Client: The target is an antiterminator Q family protein from Hafnia: MRDIQKVLDMWGAWVASDSNGVDWPRVAAGFKGITPPPRKSRQQCCDDDGIAIDTAVGRLKNHNYDSYELLILYYVLRVPFRKIGKMKHCSDTHICKRIQAAEGFIDGCLAMAGITLELDC

The starting nanobody, numbered sequentially like the target, is: QVQLQESGGGLVQPGGSLRLSCAASGDTRNIRIVGWYRQAPGHQRELVAVKVNEDLDIYTESVKGRFTISRDNARKMVYLQMNSLKPEDTAVYYCNAKVPLPSDPSGDLYDYWGQGTQVTVSS

Predicted starting complex, target first:
């Protein structure tokens, strides 16, 4: 059983740590477009895992944009549920449930694609 | 190091418009995310708008459709266009820049803040 919260936590750190030395990255699908990785630079998850997870996040963006925003707020910006709730005029319990649904979507995308991540080991 | 300087605040009537500016200086290449926050007297500082990348801006619900965050990378400026202003928008507005630490595996983003600019919407 994959720990999807760990997966997204590591993806969020990987996205936040992107320092390709230029202005803000433009992302065509998920959070980033694929410019060649600078080689063996190690991030929180490895680049191959990050690309795979980001592709699934891009599918969520197209399926439910609001859920995509919640993943970014929580996993990239590390905004706690209570503050997200204030922003969205929702309870923290409601935000938690919506994020859990988004997590399930990403987990399903990875499972259907038969993706094995290095961090799964 | 990043330094942020806000300008453009002031007194405006309800329904009016104001454009806040934030000049960034120092090592601006490392700025990952920019934003605007506000704090009214007796309240906690709250997020107003954050520009996560070129394709994603996130707003607090009370300002959606009225406020627009933008960034001019050539001029190293961040803007907040505030339209249809309401008395509840009265606050000190702070420019924010978030910078990752390259050696920190946690993915924490470190905050830089401006000094703030007062916006007052008289009712």
């Amino acid at each position: 059983m994959r720990d999807i919260q760990k997966v997204l936590d590591m993806w969020g750190a990987w996205v936040a740590s992107d320092s390709n030395g230029v202005d803000w990255p433009r992302v065509a699908a998920g959070f980033k477009g694929i410019t060649p990785p600078p080689r063996k630079s190690r991030q929180q998850c490895c680049d191959d895992d990050g690309i795979a997870i980001d592709t699934a996040v891009g599918r969520l963006k197209n399926h439910n944009y609001d859920s995509y925003e919640l993943l970014i707020l929580y996993y990239v910006l590390r905004v706690p549920f209570r503050k997200i709730g204030k922003m969205k005029h929702c309870s923290d319990t409601h935000i938690c449930k919506r994020i859990q649904a988004a997590e399930g979507f990403i987990d399903g995308c990875l499972a259907m694609a038969g993706i094995t991540l290095e961090l799964d080991c | 190091q990043v330094q942020l300087q806000e300008s453009g605040g002031g007194l405006v009537q309800p329904g009016g418009s104001l454009r806040l500016s934030c000049a960034a200086s120092g090592d601006t290449r490392n700025i990952r995310i920019v934003g605007w926050y506000r704090q009214a007297p007796g309240h906690q500082r709250e997020l107003v708008a954050v520009k996560v990348n070129e394709d994603l801006d996130i707003y607090t619900e009370s300002v959606k459709g009225r406020f627009t965050i933008s960034r001019d990378n050539a001029r190293k400026m961040v803007y907040l266009q505030m339209n249809s202003l309401k008395p509840e928008d009265t606050a000190v507005y702070y420019c924010n820049a978030k910078v990752p630490l390259p050696s920190d595996p946690s993915g924490d983003l470190y905050d830089y803040w401006g000094q703030g600019t007062q916006v007052t919407v008289s009712s």

Consultant: All structures and binding effects here are computed predictions rather than measurements.

Client: What does L56->I in the binder's CDR2 do?

Consultant: It comes out far behind the starting design in the prediction. Leucine rests against the target's Y68 and I72, while isoleucine keeps only I72. The binder shifts, forming some new contacts, but its E61 loses hold of target M87 and H89. Losing Y68 may be part of the cost.

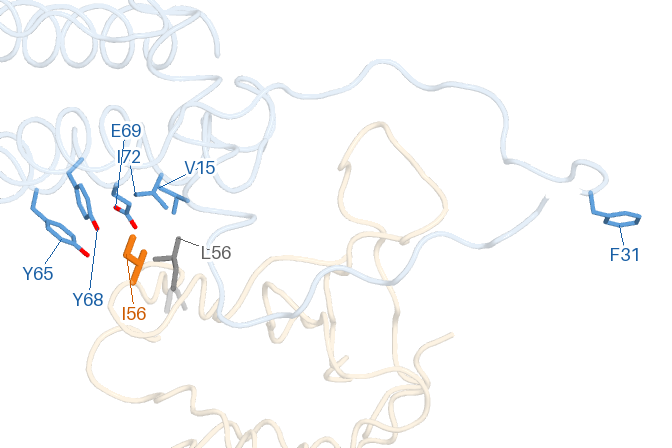
L56->I near target Y68, E69 and I72, with the old side chain gray, the new one orange and the target blue. Here and below, any dashes link polar atoms that lie close in one sampled model; the description keeps to bonds found in a majority of the models.

Client: And V50->T, also in CDR2?

Consultant: It is level with the start by the score, so valine stays. Threonine only grazes target L77, which valine lies against. In the shifted pose, a new salt bridge from binder K76 to target D23 may offset that loss.

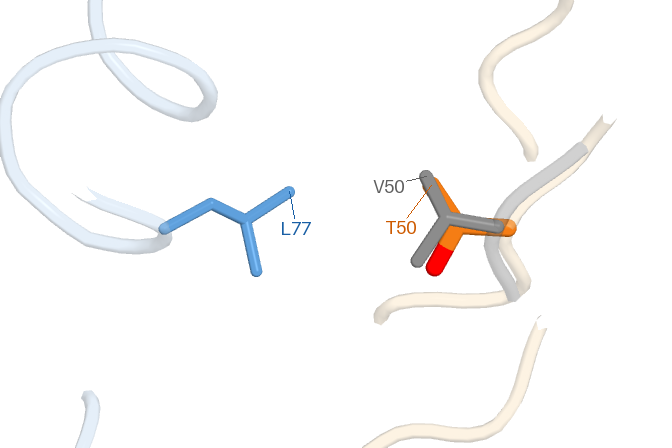
V50->T beside target L77.

Client: How does N53->L fare in that loop?

Consultant: This candidate is far inferior by the score. The asparagine has no steady target contact, and with leucine the binder has no reliable placement, so the contacts offer no explanation.

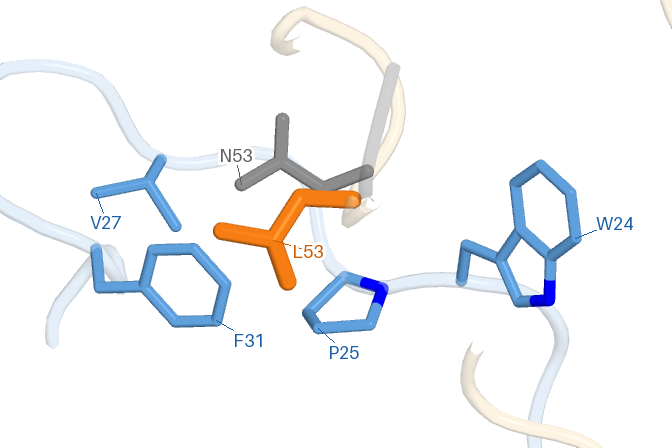
N53->L overlaid on the earlier pose, near target W24, P25, V27 and F31.

Client: What about V34->M in CDR1?

Consultant: The prediction puts it behind the start. Both side chains lean on target W24, so the contacts leave the cause unclear.

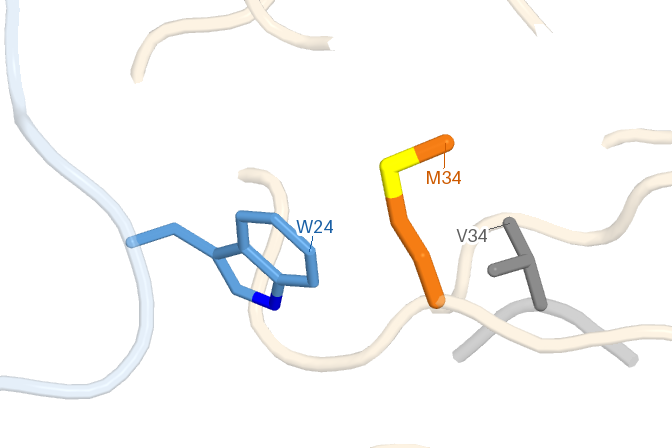
V34->M beside target W24.

Client: What happens with D57->S in CDR2?

Consultant: It comes out ahead in the prediction and becomes the best design so far. Either residue just brushes target E69. Removing a negative charge near that glutamate plausibly eases repulsion.

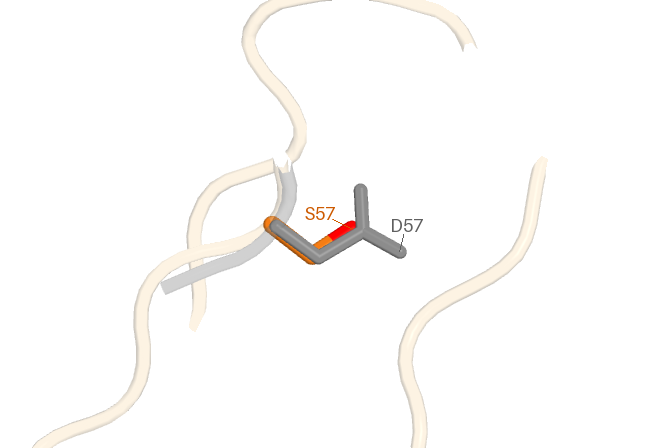
D57->S, with no target residue close enough to be drawn.

Client: Building on S57, what about N30->R + N53->F + L56->T?

Consultant: The combination is superior by the score, and all three mutations carry forward. In CDR1, R30 only skims target D23, as the asparagine does. Position 53 goes from grazing target G21 to setting an aromatic ring against the hydrophobic V15 and I72. T56 gives up I72 but stays against Y68 and adds a hydrogen bond to it. As the pose moves, binder D55 forms a salt bridge with target K61. The changes at 53 and 56 look useful, but neither is isolated.

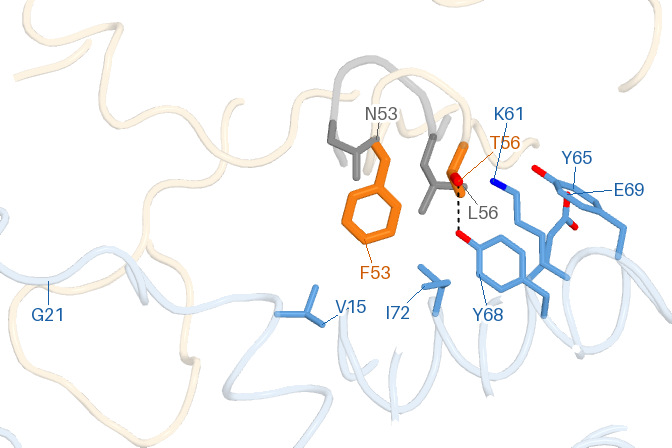
L56->T + N53->F among target residues including V15, K61, Y68 and I72.

Client: In CDR3, what does D104->T do?

Consultant: It ties with the best design so far in the prediction and is not kept. Aspartate lightly touches target S17 and K40, while threonine finds no steady partner. Binder F53 also slips off target I72, at no evident net cost.

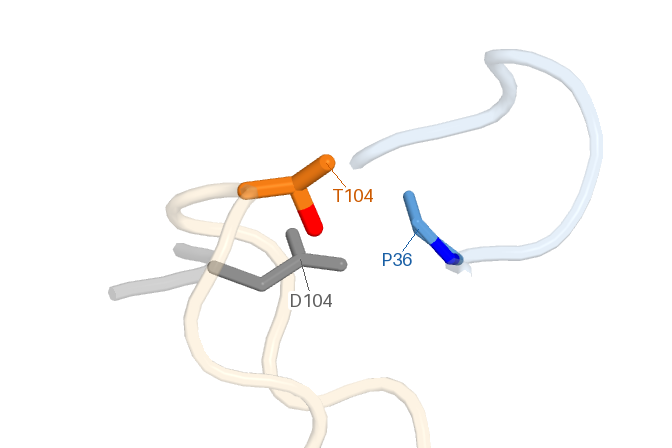
D104->T near target P36, with the old binder overlaid on the new pose.

Client: And S106->K in the same loop?

Consultant: By the score it is about even, so serine stays. Slight contact with target A13 gives way to a hydrogen bond with R78. That bond uses the binder's backbone, so the lysine side chain appears to add little.

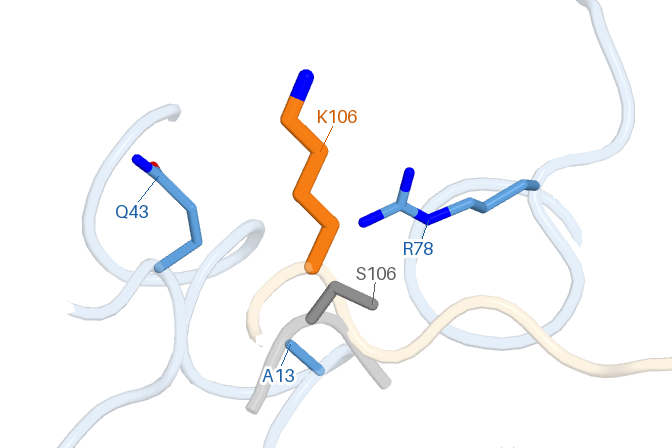
S106->K near target A13, Q43 and R78.

Client: What about its neighbor, G107->S?

Consultant: The prediction is essentially unchanged, and glycine remains. It grazes target A13 and A16, whereas serine has no lasting contact. Binder T60 settles against target M87 while F53 leaves I72, possibly an even trade.

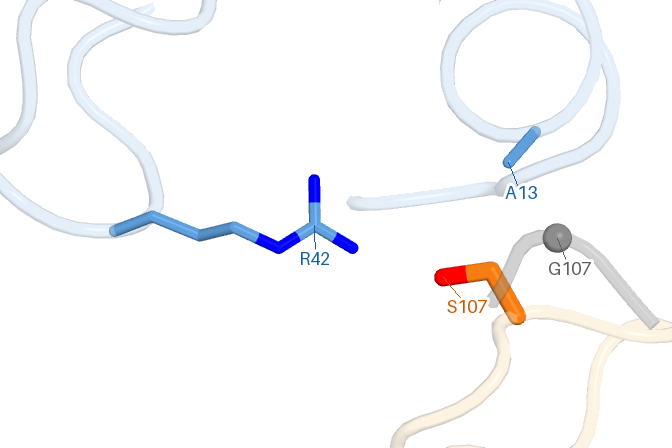
G107->S near target A13 and R42, with the old binder overlaid on the new pose.

Client: How does R30->T + Y59->W + S106->D compare?

Consultant: It falls far behind the best design so far in the prediction. T30 loses the faint contact with target D23, and W59 in CDR2 only skims M87 and K88, like the tyrosine. D106 trades A13 for light contact with S41, R42 and R78, without a salt bridge to either arginine. These small changes don't explain the drop or single out a mutation.

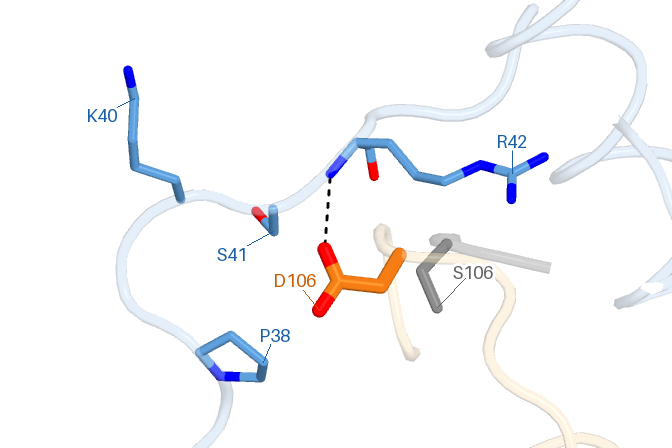
S106->D near target P38, K40, S41 and R42.

Client: What comes of I58->Y + D104->E?

Consultant: The pair is far inferior by the score, and no dependable pose emerges. I58 in CDR2 nestles against E69, I72 and L73 on a target helix, while D104 is peripheral. A bulky tyrosine may not fit that helix face, though the glutamate could share the blame.

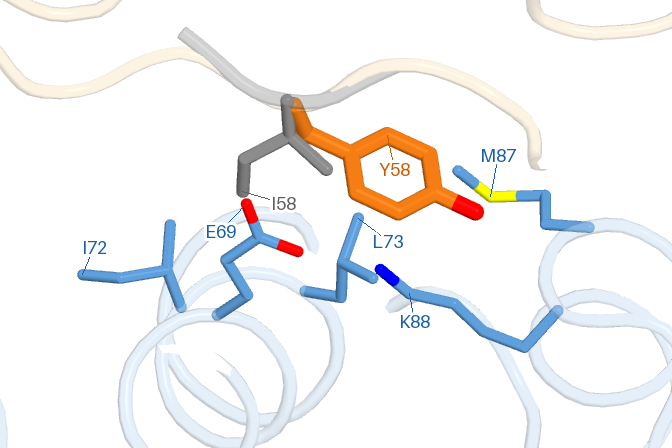
I58->Y overlaid on the earlier pose, near target E69, I72, L73, M87 and K88.

Client: And V52->P in CDR2?

Consultant: That lands far behind in the prediction. Proline still meets target I72, as valine does, but the pose shifts. Proline restricts the backbone and lacks an amide hydrogen, so it may distort the loop.

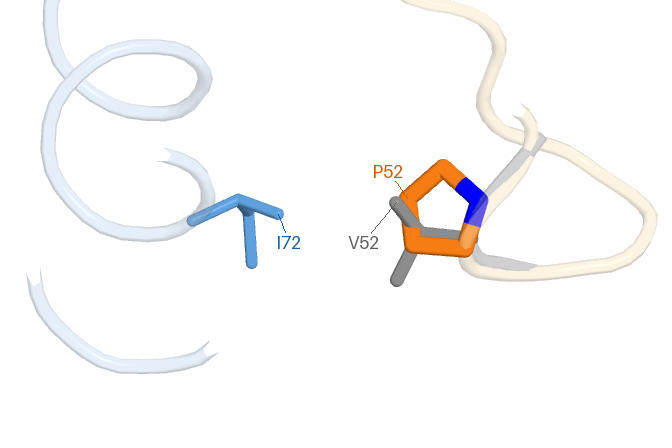
V52->P beside target I72, with the old binder overlaid on the new pose.

Client: What does D104->Y + S106->Y do?

Consultant: It is superior by the score and becomes the best design so far. Both positions go from glancing contacts to close ones along a target loop. Y104 lies against Q44, while Y106 spreads over S41, R42 and Q43 and hydrogen bonds to Q44 through its own backbone. Binder G107 gains a backbone bond with target R42, and binder D108 meets S41. In CDR2, V52 gains target L77 as F53 loses I72. Broad rings probably suit these long polar side chains, though the credit belongs to the pair.

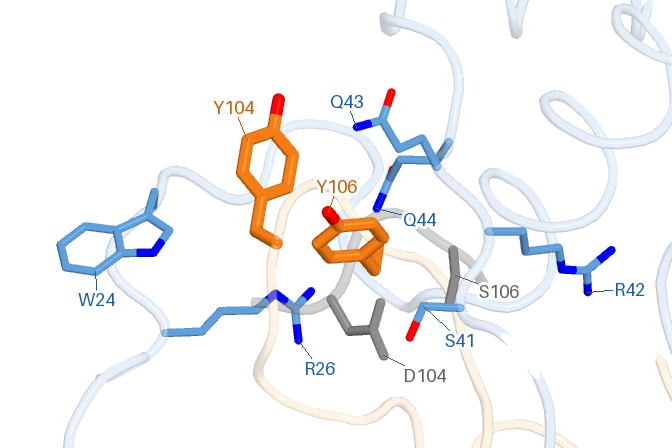
S106->Y + D104->Y near target W24, R26 and S41 through Q44, with the old binder overlaid on the new pose.

Client: From there, what about I33->Y + T56->S + Y106->R?

Consultant: The prediction places this candidate far behind. Y33 in CDR1 keeps target L77 and adds V76, but S56 loses threonine's hydrogen bond and close fit with Y68. R106 only brushes A13, Q43 and Q44, giving up the tyrosine's hold on the loop. Binder V52 and K98 also leave target L77, and P102 leaves F31. Together, these losses plausibly outweigh the added contact.

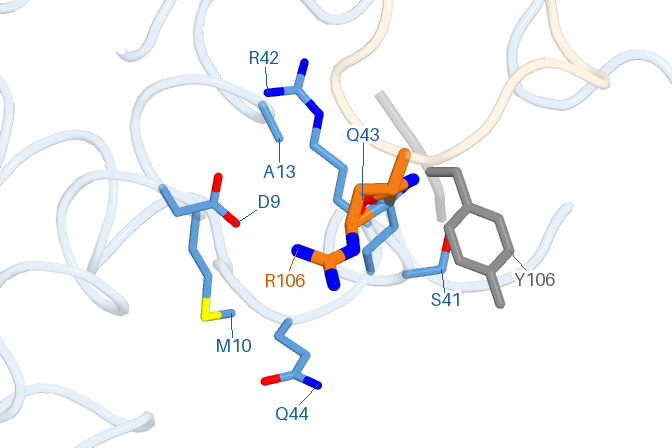
Y106->R near target residues including A13 and S41 through Q44.

Client: And T56->I + Y104->D + Y106->S?

Consultant: By the score it is far inferior to the best design so far, with no trustworthy pose. It removes the hydroxyl at 56, where threonine bonds to target Y68, along with both rings on the S41 to Q44 loop. Aspartate and serine allow a pose in earlier designs, which casts suspicion on isoleucine, also unfavorable in L56->I.

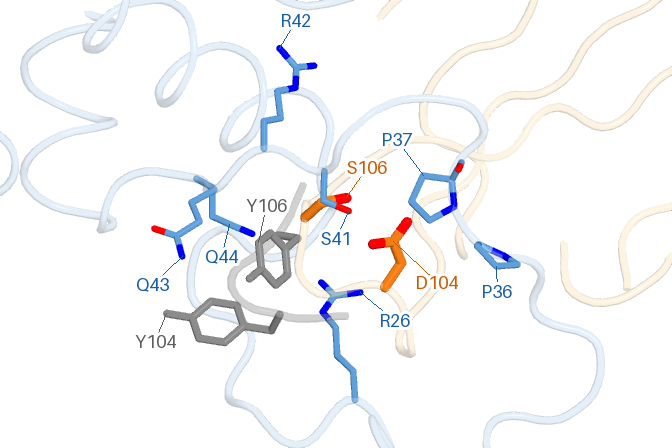
Y106->S + Y104->D overlaid on the earlier pose, near target residues including P37 and S41 through Q44.

Client: Which design is best overall?

Consultant: The one carrying N30->R + N53->F + L56->T + D57->S + D104->Y + S106->Y comes out far ahead of the start in the prediction, with a confidently modelled interface: QVQLQESGGGLVQPGGSLRLSCAASGDTRRIRIVGWYRQAPGHQRELVAVKVFEDTSIYTESVKGRFTISRDNARKMVYLQMNSLKPEDTAVYYCNAKVPLPSYPYGDLYDYWGQGTQVTVSS

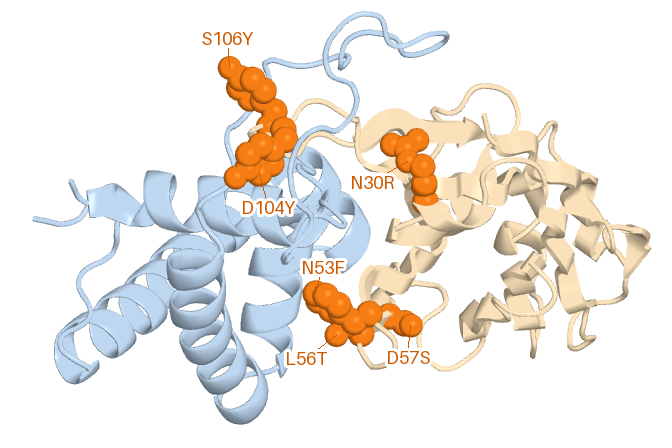
The final complex, with the target pale blue, the binder pale orange and side chains that differ from the start as orange spheres.

Client: So what does this target want from a binder?

Consultant: The predictions favor compact hydrophobic side chains at binder 33, 50, 52 and 58 against the target helix bearing I72, L73 and L77, although threonine is tolerated at 50. Nearby, they favor uncharged serine at 57 and, as a group, phenylalanine at 53 against target V15, threonine at 56 bonding to Y68, and arginine at 30.

In CDR3, they favor paired tyrosines at 104 and 106 along the target's S41 to Q44 loop, supported by backbone hydrogen bonds. Binder D55 and D108 supply salt bridges to target K61 and R78, and framework T60 and E61 bond to the backbone of target M87.

The predictions argue against methionine at 34, proline at 52, leucine at 53 and isoleucine at 56. Tyrosine at 58 and replacements for Y106 also look risky, though that evidence comes only from combined mutations.